# Substitutions in a minibinder against a DinB-like protein

The starting design is a helical minibinder of 67 residues that rests its second and fourth helices against a DinB-like domain-containing protein from Propionibacteriales.

Target sequence: MQAAWAETVASTPPSLLDAHVEDEWSLVETLRHLVLATDAWLRGGVLGVEQPFHELGLIFTGAGEMGFDMSIFRTDTPGFEEVVAVRAERQAMVTELLATATPELLAEERRNPWGGDDWKPTVGDCVRVILEEEWAHLRYVRRDLALLGEKSVAGS

Starting design: MSRLAARFSDEELFERRFRYVVDRFGGLDPETEEEFREEFREVRERRSSWTDLFLVAAAFLARARRR

This is the structural model for those sequences.
């Protein structure tokens, strides 16, 4: 997964880093969302950090109406390099967890990072969601970049 | 078959992720499930995110249990 993301990022022309297909997230916004997702499930879920979210995270606009504190996040447009640096730190934490986790650790229960008592994820559940997020957003980004690349080639 | 062209529409991807989330909470009766589906569509009609759906589910269930 990390190698495939690295390939996709490295192959993206700078002019497309903030480009959109329709109203979907750009590549950089997607990376910010992956920072948010890893913070929720790794730092909030697995590690139990009370306020786990980095200010470079991104979540859908309506989250505030659901009780999420949107003031955590920056309101400017962060630079590509600073987003990549924070994401790399989170990816390293996930890699370390995967390299050292035992079946006993993966079975341990944690609190739902979004609160409530209706579901208590295990460490393994948290890791699964992180990996599913990585895969899903890679699919969306590759689809969008292919569409944008077709227009970029025609425009150059 | 092509993943981009034929595998799933965005609607089919939404339904698959929606089912995954509902199953994590142990399932919902059909009427409650439909209410949750409608609420999520009001807030987010674009591509689903696992993390986004779990937030919406937590908020929905908190309101459903309010008495």
């Amino acid at each position: 997964m990390q190698a495939a993301w690295a390939e996709t990022v490295a192959s993206t022309p700078p002019s497309l880093l903030d480009a959109h297909v329709e109203d979907e997230w750009s590549l950089v916004e997607t990376l910010r969302h992956l920072v948010l997702a890893t913070d929720a499930w790794l730092r909030g879920g697995v590690l139990g950090v009370e306020q786990p979210f980095h200010e470079l995270g991104l979540i859908f606009t309506g989250a505030g109406e659901m009780g999420f504190d949107m003031s955590i996040f920056r309101t400017d447009t962060p630079g590509f390099e600073e987003v990549v640096a924070v994401r790399a730190e989170r990816q390293a934490m996930v890699t370390e967890l995967l390299a050292t986790a035992t079946p006993e650790l993966l079975a341990e229960e944690r609190r739902n990072p979004w609160g409530g008592d209706d579901w208590k994820p295990t460490v393994g559940d948290c890791v699964r969601v992180i990996l599913e997020e990585e895969w899903a957003h890679l699919r969306y980004v590759r689809r969008d970049l292919a569409l944008l690349g077709e227009k970029s080639v025609a425009g150059s | 078959m092509s993943r981009l062209a034929a595998r799933f529409s965005d609607e089919e991807l939404f339904e698959r992720r929606f089912r995954y989330v509902v199953d994590r909470f142990g399932g919902l009766d059909p009427e409650t499930e439909e209410e949750f589906r409608e609420e999520f569509r009001e807030v987010r009609e674009r591509r689903s995110s696992w993390t986004d759906l779990f937030l919406v589910a937590a908020a929905f269930l908190a309101r459903a249990r309010r008495r």

In the binder's helix 4, Trp50 lies against target Glu132 and Glu133, while Thr51 and Phe54 meet target Trp41. The preceding loop brings binder Arg46 and Arg47 to acidic target residues, and helix 2 reaches target Trp119, Tyr140 and Arg143. All structures and outcomes here come from a prediction model, and real binding may differ. Each variant is built on and compared with the reference, the best design so far.

## W50F

What does a smaller aromatic ring do at the start of helix 4? W50F is predicted to bind much better and becomes the reference. Phe50 keeps tryptophan's contact with target Glu132 and backbone hydrogen bond to Glu133, and now touches target Val129. The compact ring probably fits better beside this nonpolar side chain.

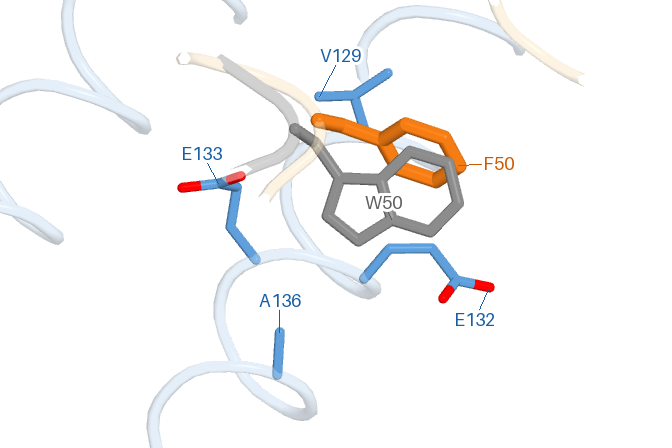
W50F beside target Val129, Glu132 and Glu133, with the old side chain gray, the new one orange and target residues blue. These views use one predicted model apiece and draw its polar contacts as dashes; the description keeps to bonds found in a majority of the models.

## A6Y + D10E + T51Y

How do two tyrosines and a longer acid fare? The combination is predicted to be very damaging, and the model cannot place the binder reliably. In the reference, Ala6 grazes target Arg139, Asp10 pairs with target Arg139 and Arg143, and Thr51 hydrogen-bonds to target Trp41 and Glu133. Crowding at position 51 is a plausible cause, though it is not isolated.

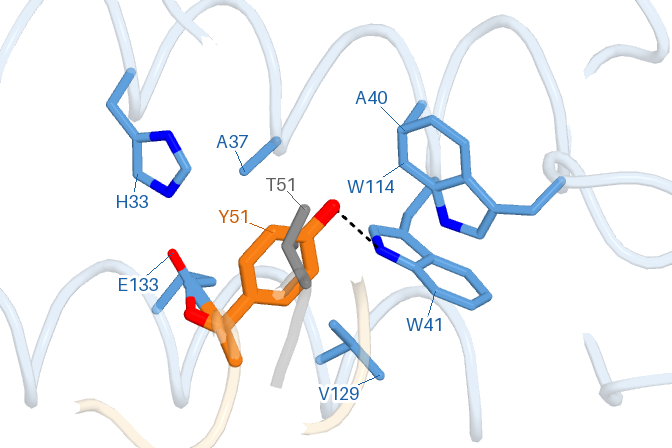
T51Y among target Ala37, Trp41, Trp114 and Glu133.

## R17Y

Can tyrosine replace an arginine in helix 2? R17Y is predicted to bind worse. Arg17 hydrogen-bonds to target Tyr140, whereas Tyr17 bonds to target Glu132 and rests against Ala136. Removing a positive charge near the target's glutamates may cost more than the new contacts return.

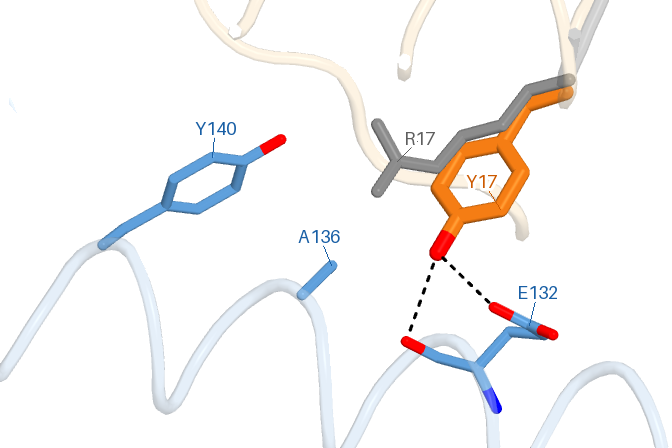
R17Y with target Glu132, Ala136 and Tyr140.

## L61H

What happens with histidine late in helix 4? The model predicts much worse binding for L61H. Both side chains touch target Asp118, while elsewhere binder Leu13 and Arg17 lose their contacts with target Arg139 and Tyr140. The local contacts do not explain so large an effect.

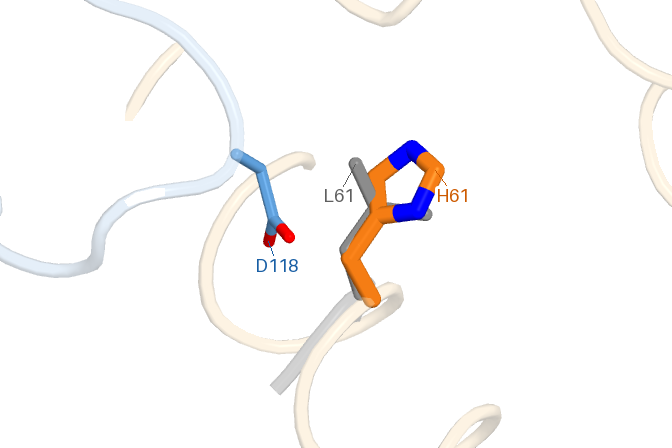
L61H next to target Asp118.

## R3P + L53A + L55A

What follows from a proline in helix 1 and two alanines in helix 4? Together they are predicted to be damaging. Positions 3 and 53 make no lasting target contact before or after. Ala55 keeps leucine's contact with target Trp114 but trades Phe60 for Phe68. Either reduced packing or a disturbed binder fold could be responsible.

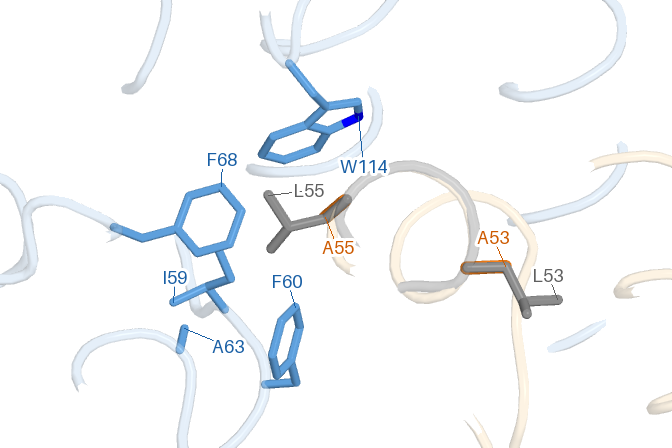
L55A and L53A, with target Phe60, Phe68 and Trp114.

## F25H + R44N + R46D

How does the binder respond to a histidine in helix 2 and two replaced loop arginines? This variant is expected to bind worse. His25 still touches target Asp118 and Trp119, but Asn44 loses arginine's contact with target Phe60. Arg46's salt bridges to target Glu22, Asp23 and Glu24 give way to an aspartate beside Glu24. Repulsion there is a likely contributor.

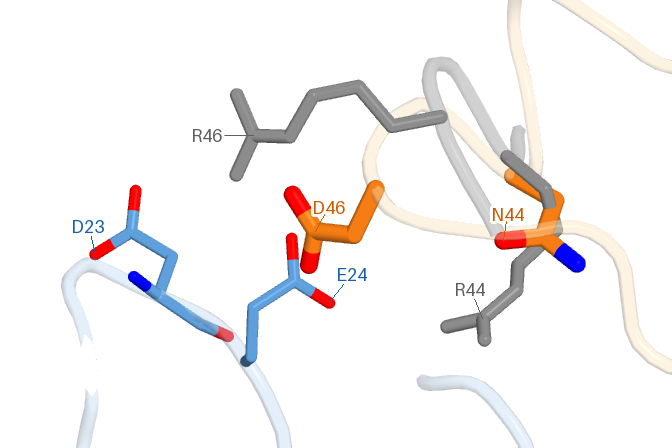
R46D and R44N near target Asp23 and Glu24, with the old binder laid onto the new pose.

## D52E

Does one extra methylene matter in helix 4? D52E is predicted to be advantageous and becomes the reference. Asp52 touches only target Phe60, while Glu52 also reaches target Trp25, His33 and Ile59 and hydrogen-bonds to the Phe60 backbone. With the charge unchanged, reach is the likely benefit. Binder Arg17 also shifts from target Tyr140 to Glu133 and the Glu132 backbone.

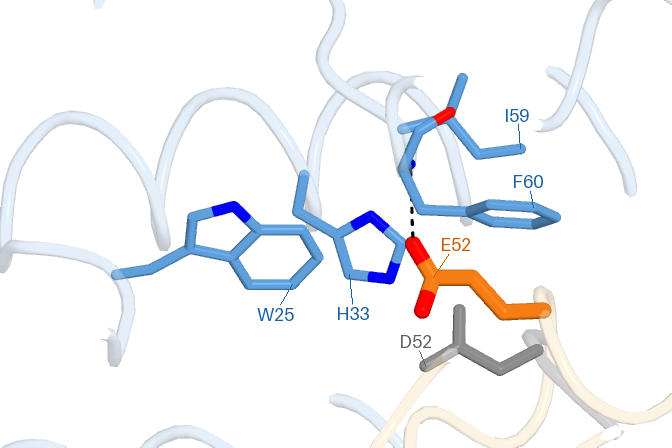
D52E with target Trp25, His33, Ile59 and Phe60.

## R17Y with Glu52 present

How does this tyrosine fare in the updated reference? R17Y is again predicted to bind worse. Tyr17 hydrogen-bonds to target Glu132 and touches Ala136, but cannot reproduce arginine's salt bridge to target Glu133. The repeated result suggests that this acidic surface prefers a positive partner.

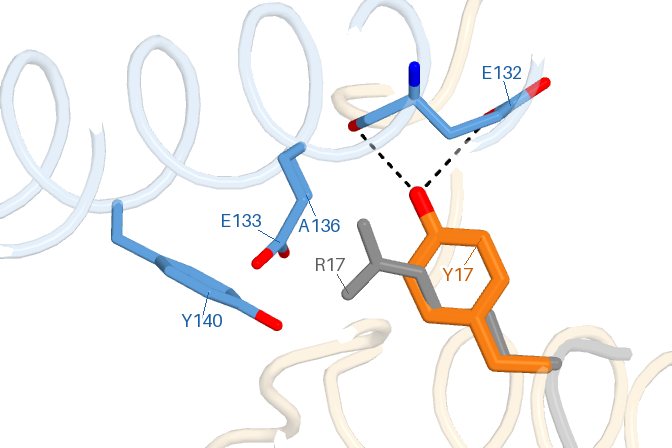
R17Y beside target Glu132, Glu133 and Ala136.

## R17Y + L55Q + A62R

What if two polar substitutions in helix 4 accompany that tyrosine? The set is predicted to be strongly damaging. Tyr17 touches only target Ala136, and the Glu133 salt bridge is gone. Gln55 retains leucine's contacts with target Phe60 and Trp114 but loses Ala63. Arg62 brushes the target loop around Gly115, which alanine did not reach. R17Y is unfavorable alone, but the further loss cannot be assigned to one substitution.

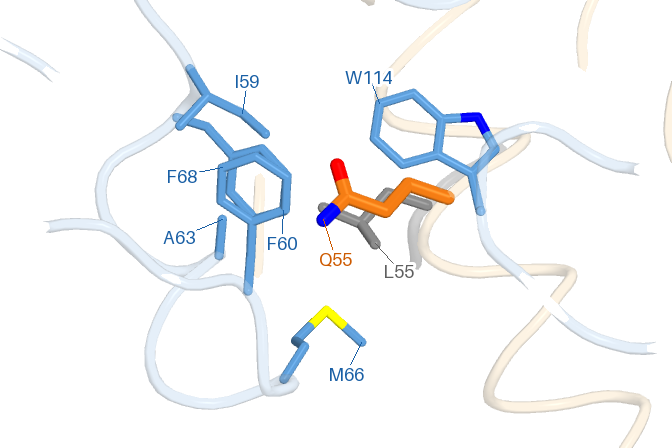
L55Q with target Phe60, Ala63 and Trp114.

## R47Y

Can an aromatic residue stand in for arginine in the loop before helix 4? R47Y is predicted to bind far worse. Tyr47 still lies against target Glu24 and Tyr140, but arginine's salt bridge to target Asp144 disappears. Packing alone seems insufficient here.

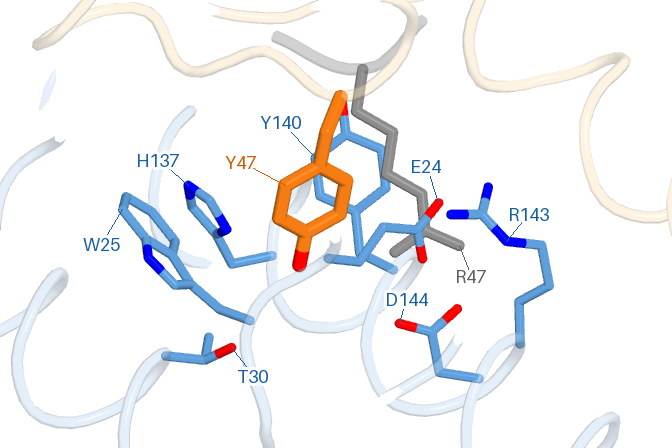
R47Y among target Glu24, Tyr140 and Asp144.

## F50M

What does a flexible nonpolar chain do at position 50? Binding is predicted to be worse with F50M. Met50 keeps the contacts with target Val129 and Glu132 and the backbone bond to Glu133, but loses the ring's packing against Glu133. A rigid, flat side chain may fill this space better.

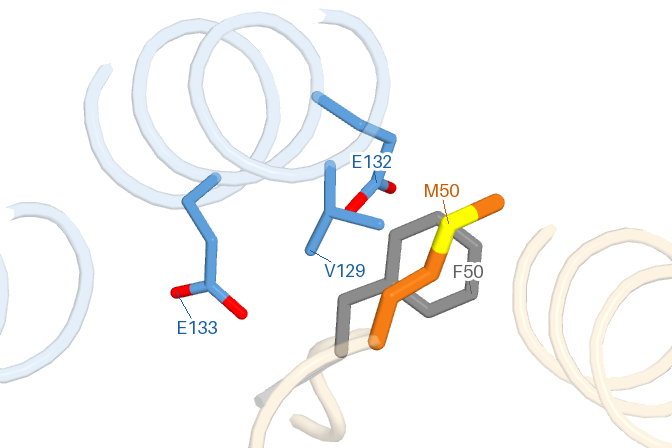
F50M beside target Val129, Glu132 and Glu133.

## R47V

How does a small, branched residue fare at position 47? R47V is predicted to be highly damaging, and the binder shifts on the target. Val47 touches target Phe60 instead of Glu24, Tyr140 and Asp144, and binder Asp10 loses its salt bridge to target Arg143. This suggests that Arg47 helps set the binder's position.

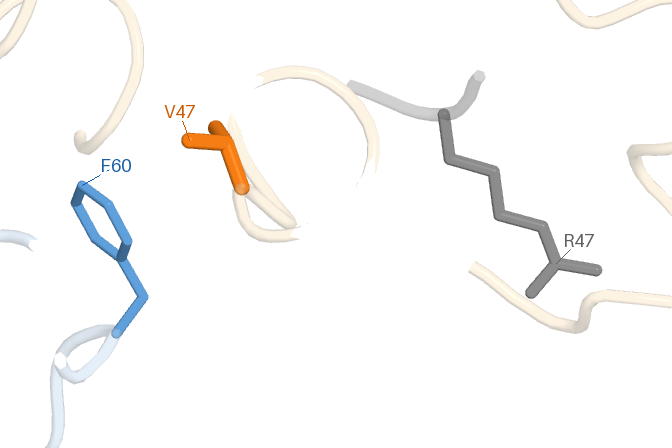
R47V and target Phe60, with the old binder laid onto the new pose.

## T51S + F54L + L61D

What comes of two smaller side chains and an added acid along helix 4? The model predicts much worse binding. Ser51 still hydrogen-bonds to target Trp41, but loses threonine's side-chain bond to Glu133 and its packing against Ala37 and Trp114. Leu54 keeps the contacts with target Trp41 and Trp119 and adds Val129. Asp61 puts a negative charge beside target Asp118, where leucine was neutral. Looser packing and repulsion could both contribute.

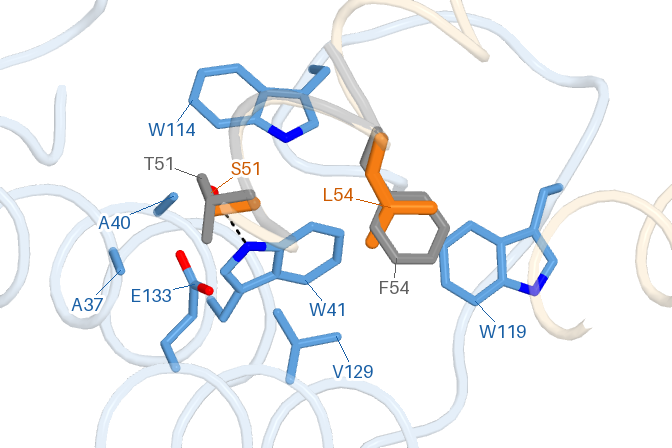
T51S and F54L with target Trp41, Trp114, Trp119 and Glu133.

## S9Y

What does a large side chain do just before helix 2? S9Y is predicted to bind worse. Ser9 only skims target Arg139, and Tyr9 hydrogen-bonds to it, but binder Phe8 loses its backbone bond to that arginine. The new bond may be a poor exchange for the old one.

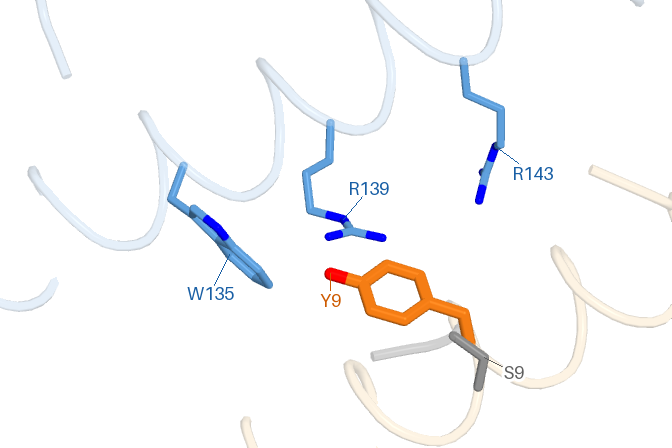
S9Y near target Trp135, Arg139 and Arg143.

## R44L

Can leucine serve in the loop after helix 3? R44L is predicted to be severely damaging. Arg44 rests against target Trp25, while Leu44 has no lasting target contact. Binder Val43 also parts from target Phe60, and binder Ser48 loses its backbone bond to target Tyr140. Arginine's length and charge may help seat the whole loop.

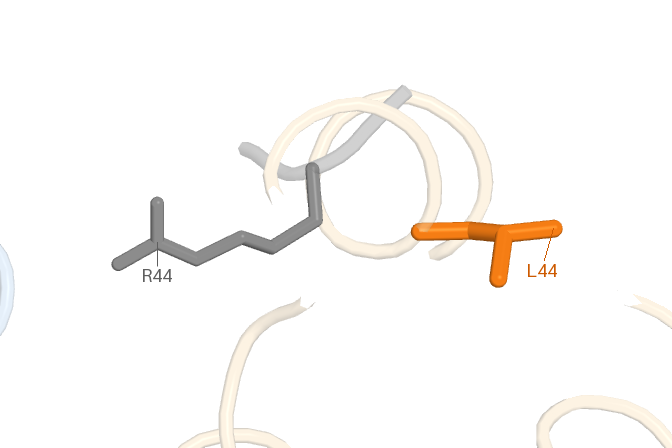
R44L, with the old binder laid onto the new pose and no target residue close enough to be drawn.

## L13G

What happens when a helix 2 side chain is removed? L13G is expected to bind worse. Leucine's contact with target Tyr140 vanishes, and binder Arg17 leaves target Glu132 and Glu133 for Tyr140. Glycine may also loosen the helix.

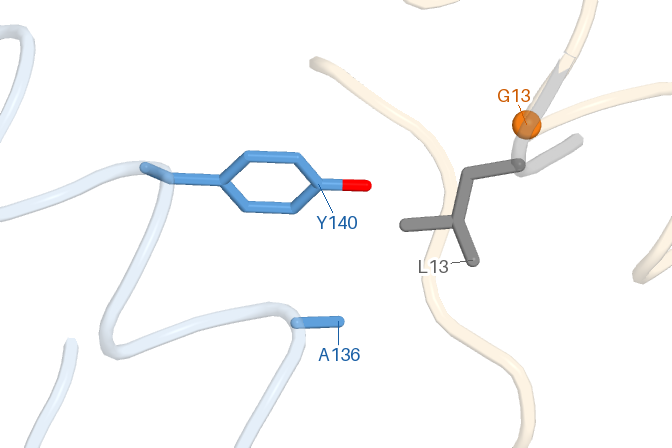
L13G near target Ala136 and Tyr140.

## R47D

What does reversing the charge at position 47 do? R47D is predicted to bind much worse. Asp47 gains a salt bridge to target Arg143, but sits close to target Glu24 and Asp144, losing arginine's pairing with the latter. The acids appear to dominate this site, consistent with the tyrosine and valine results.

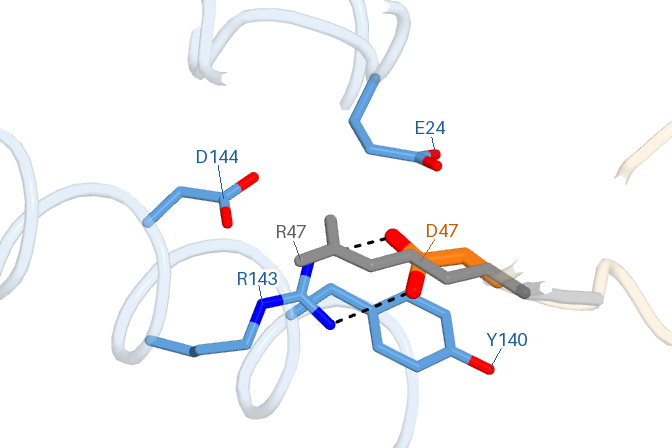
R47D among target Glu24, Tyr140, Arg143 and Asp144.

## E45K + L55Q + A64L

How does a loop charge reversal combine with two substitutions in helix 4? The trio is predicted to be advantageous and becomes the reference. Unlike glutamate, Lys45 comes just within reach of target Asp23, and binder Arg46 gains a salt bridge to that residue. Gln55 keeps target Phe60 and Trp114 and exchanges Ala63 for Phe68. Position 64 stays clear of the target. Better charge matching may help, but no substitution is isolated, and L55Q also appears in an earlier, unfavorable combination.

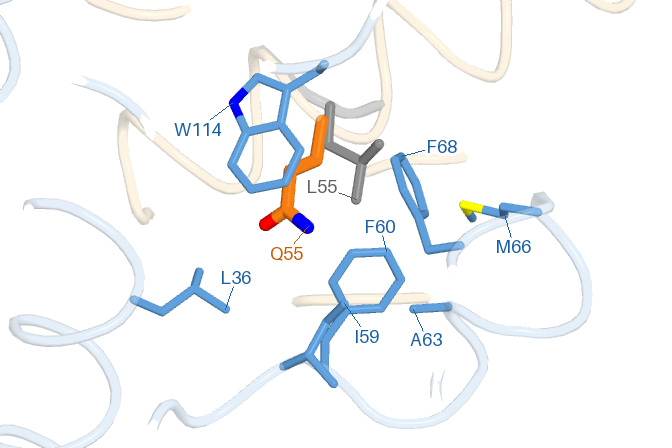
L55Q with target Phe60, Phe68 and Trp114.

## The final design

The best design carries E45K + W50F + D52E + L55Q + A64L. It is predicted to bind much better than the starting design, and its interface is modelled with confidence.

Final sequence: MSRLAARFSDEELFERRFRYVVDRFGGLDPETEEEFREEFREVRKRRSSFTELFQVAAAFLARLRRR

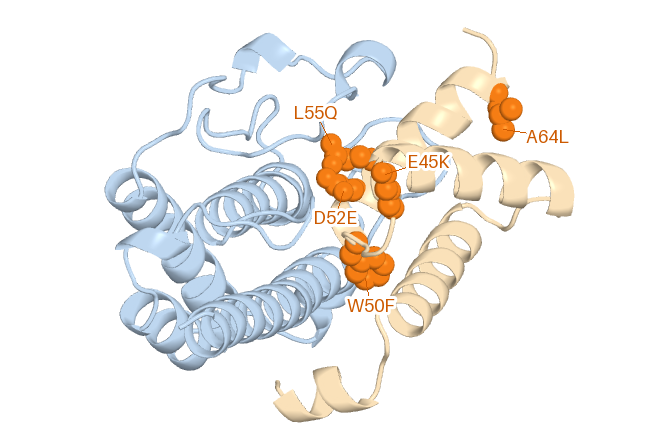
The final complex, with the target pale blue, the binder pale orange and side chains that differ from the start as orange spheres.

## What this target wants from a binder

The predictions favor an interface built on the start of helix 4 and the loop before it. At binder position 50, beside target Val129, phenylalanine does better than tryptophan or methionine. At 52, glutamate reaches target Trp25 and His33 where aspartate falls short. Thr51 and Phe54 meet the target's tryptophans and seem worth keeping, although they are changed only in combinations. Position 55 can hold leucine or glutamine against target Phe60 and Trp114.

Positive side chains are favored near the target's acids: binder Arg47 at Asp144, Arg17 at Glu133 and probably Arg46 along Glu22 to Glu24. Binder Arg44 is also preferred to leucine beside target Trp25.

The predictions argue against replacing these arginines, especially Arg47, and against placing acids next to target Glu24 or Asp118. They also disfavor tyrosine at binder position 9, glycine at 13, histidine at 61 and, less certainly, bulk at 51. A new hydrogen bond or salt bridge may not help if it displaces an existing interaction.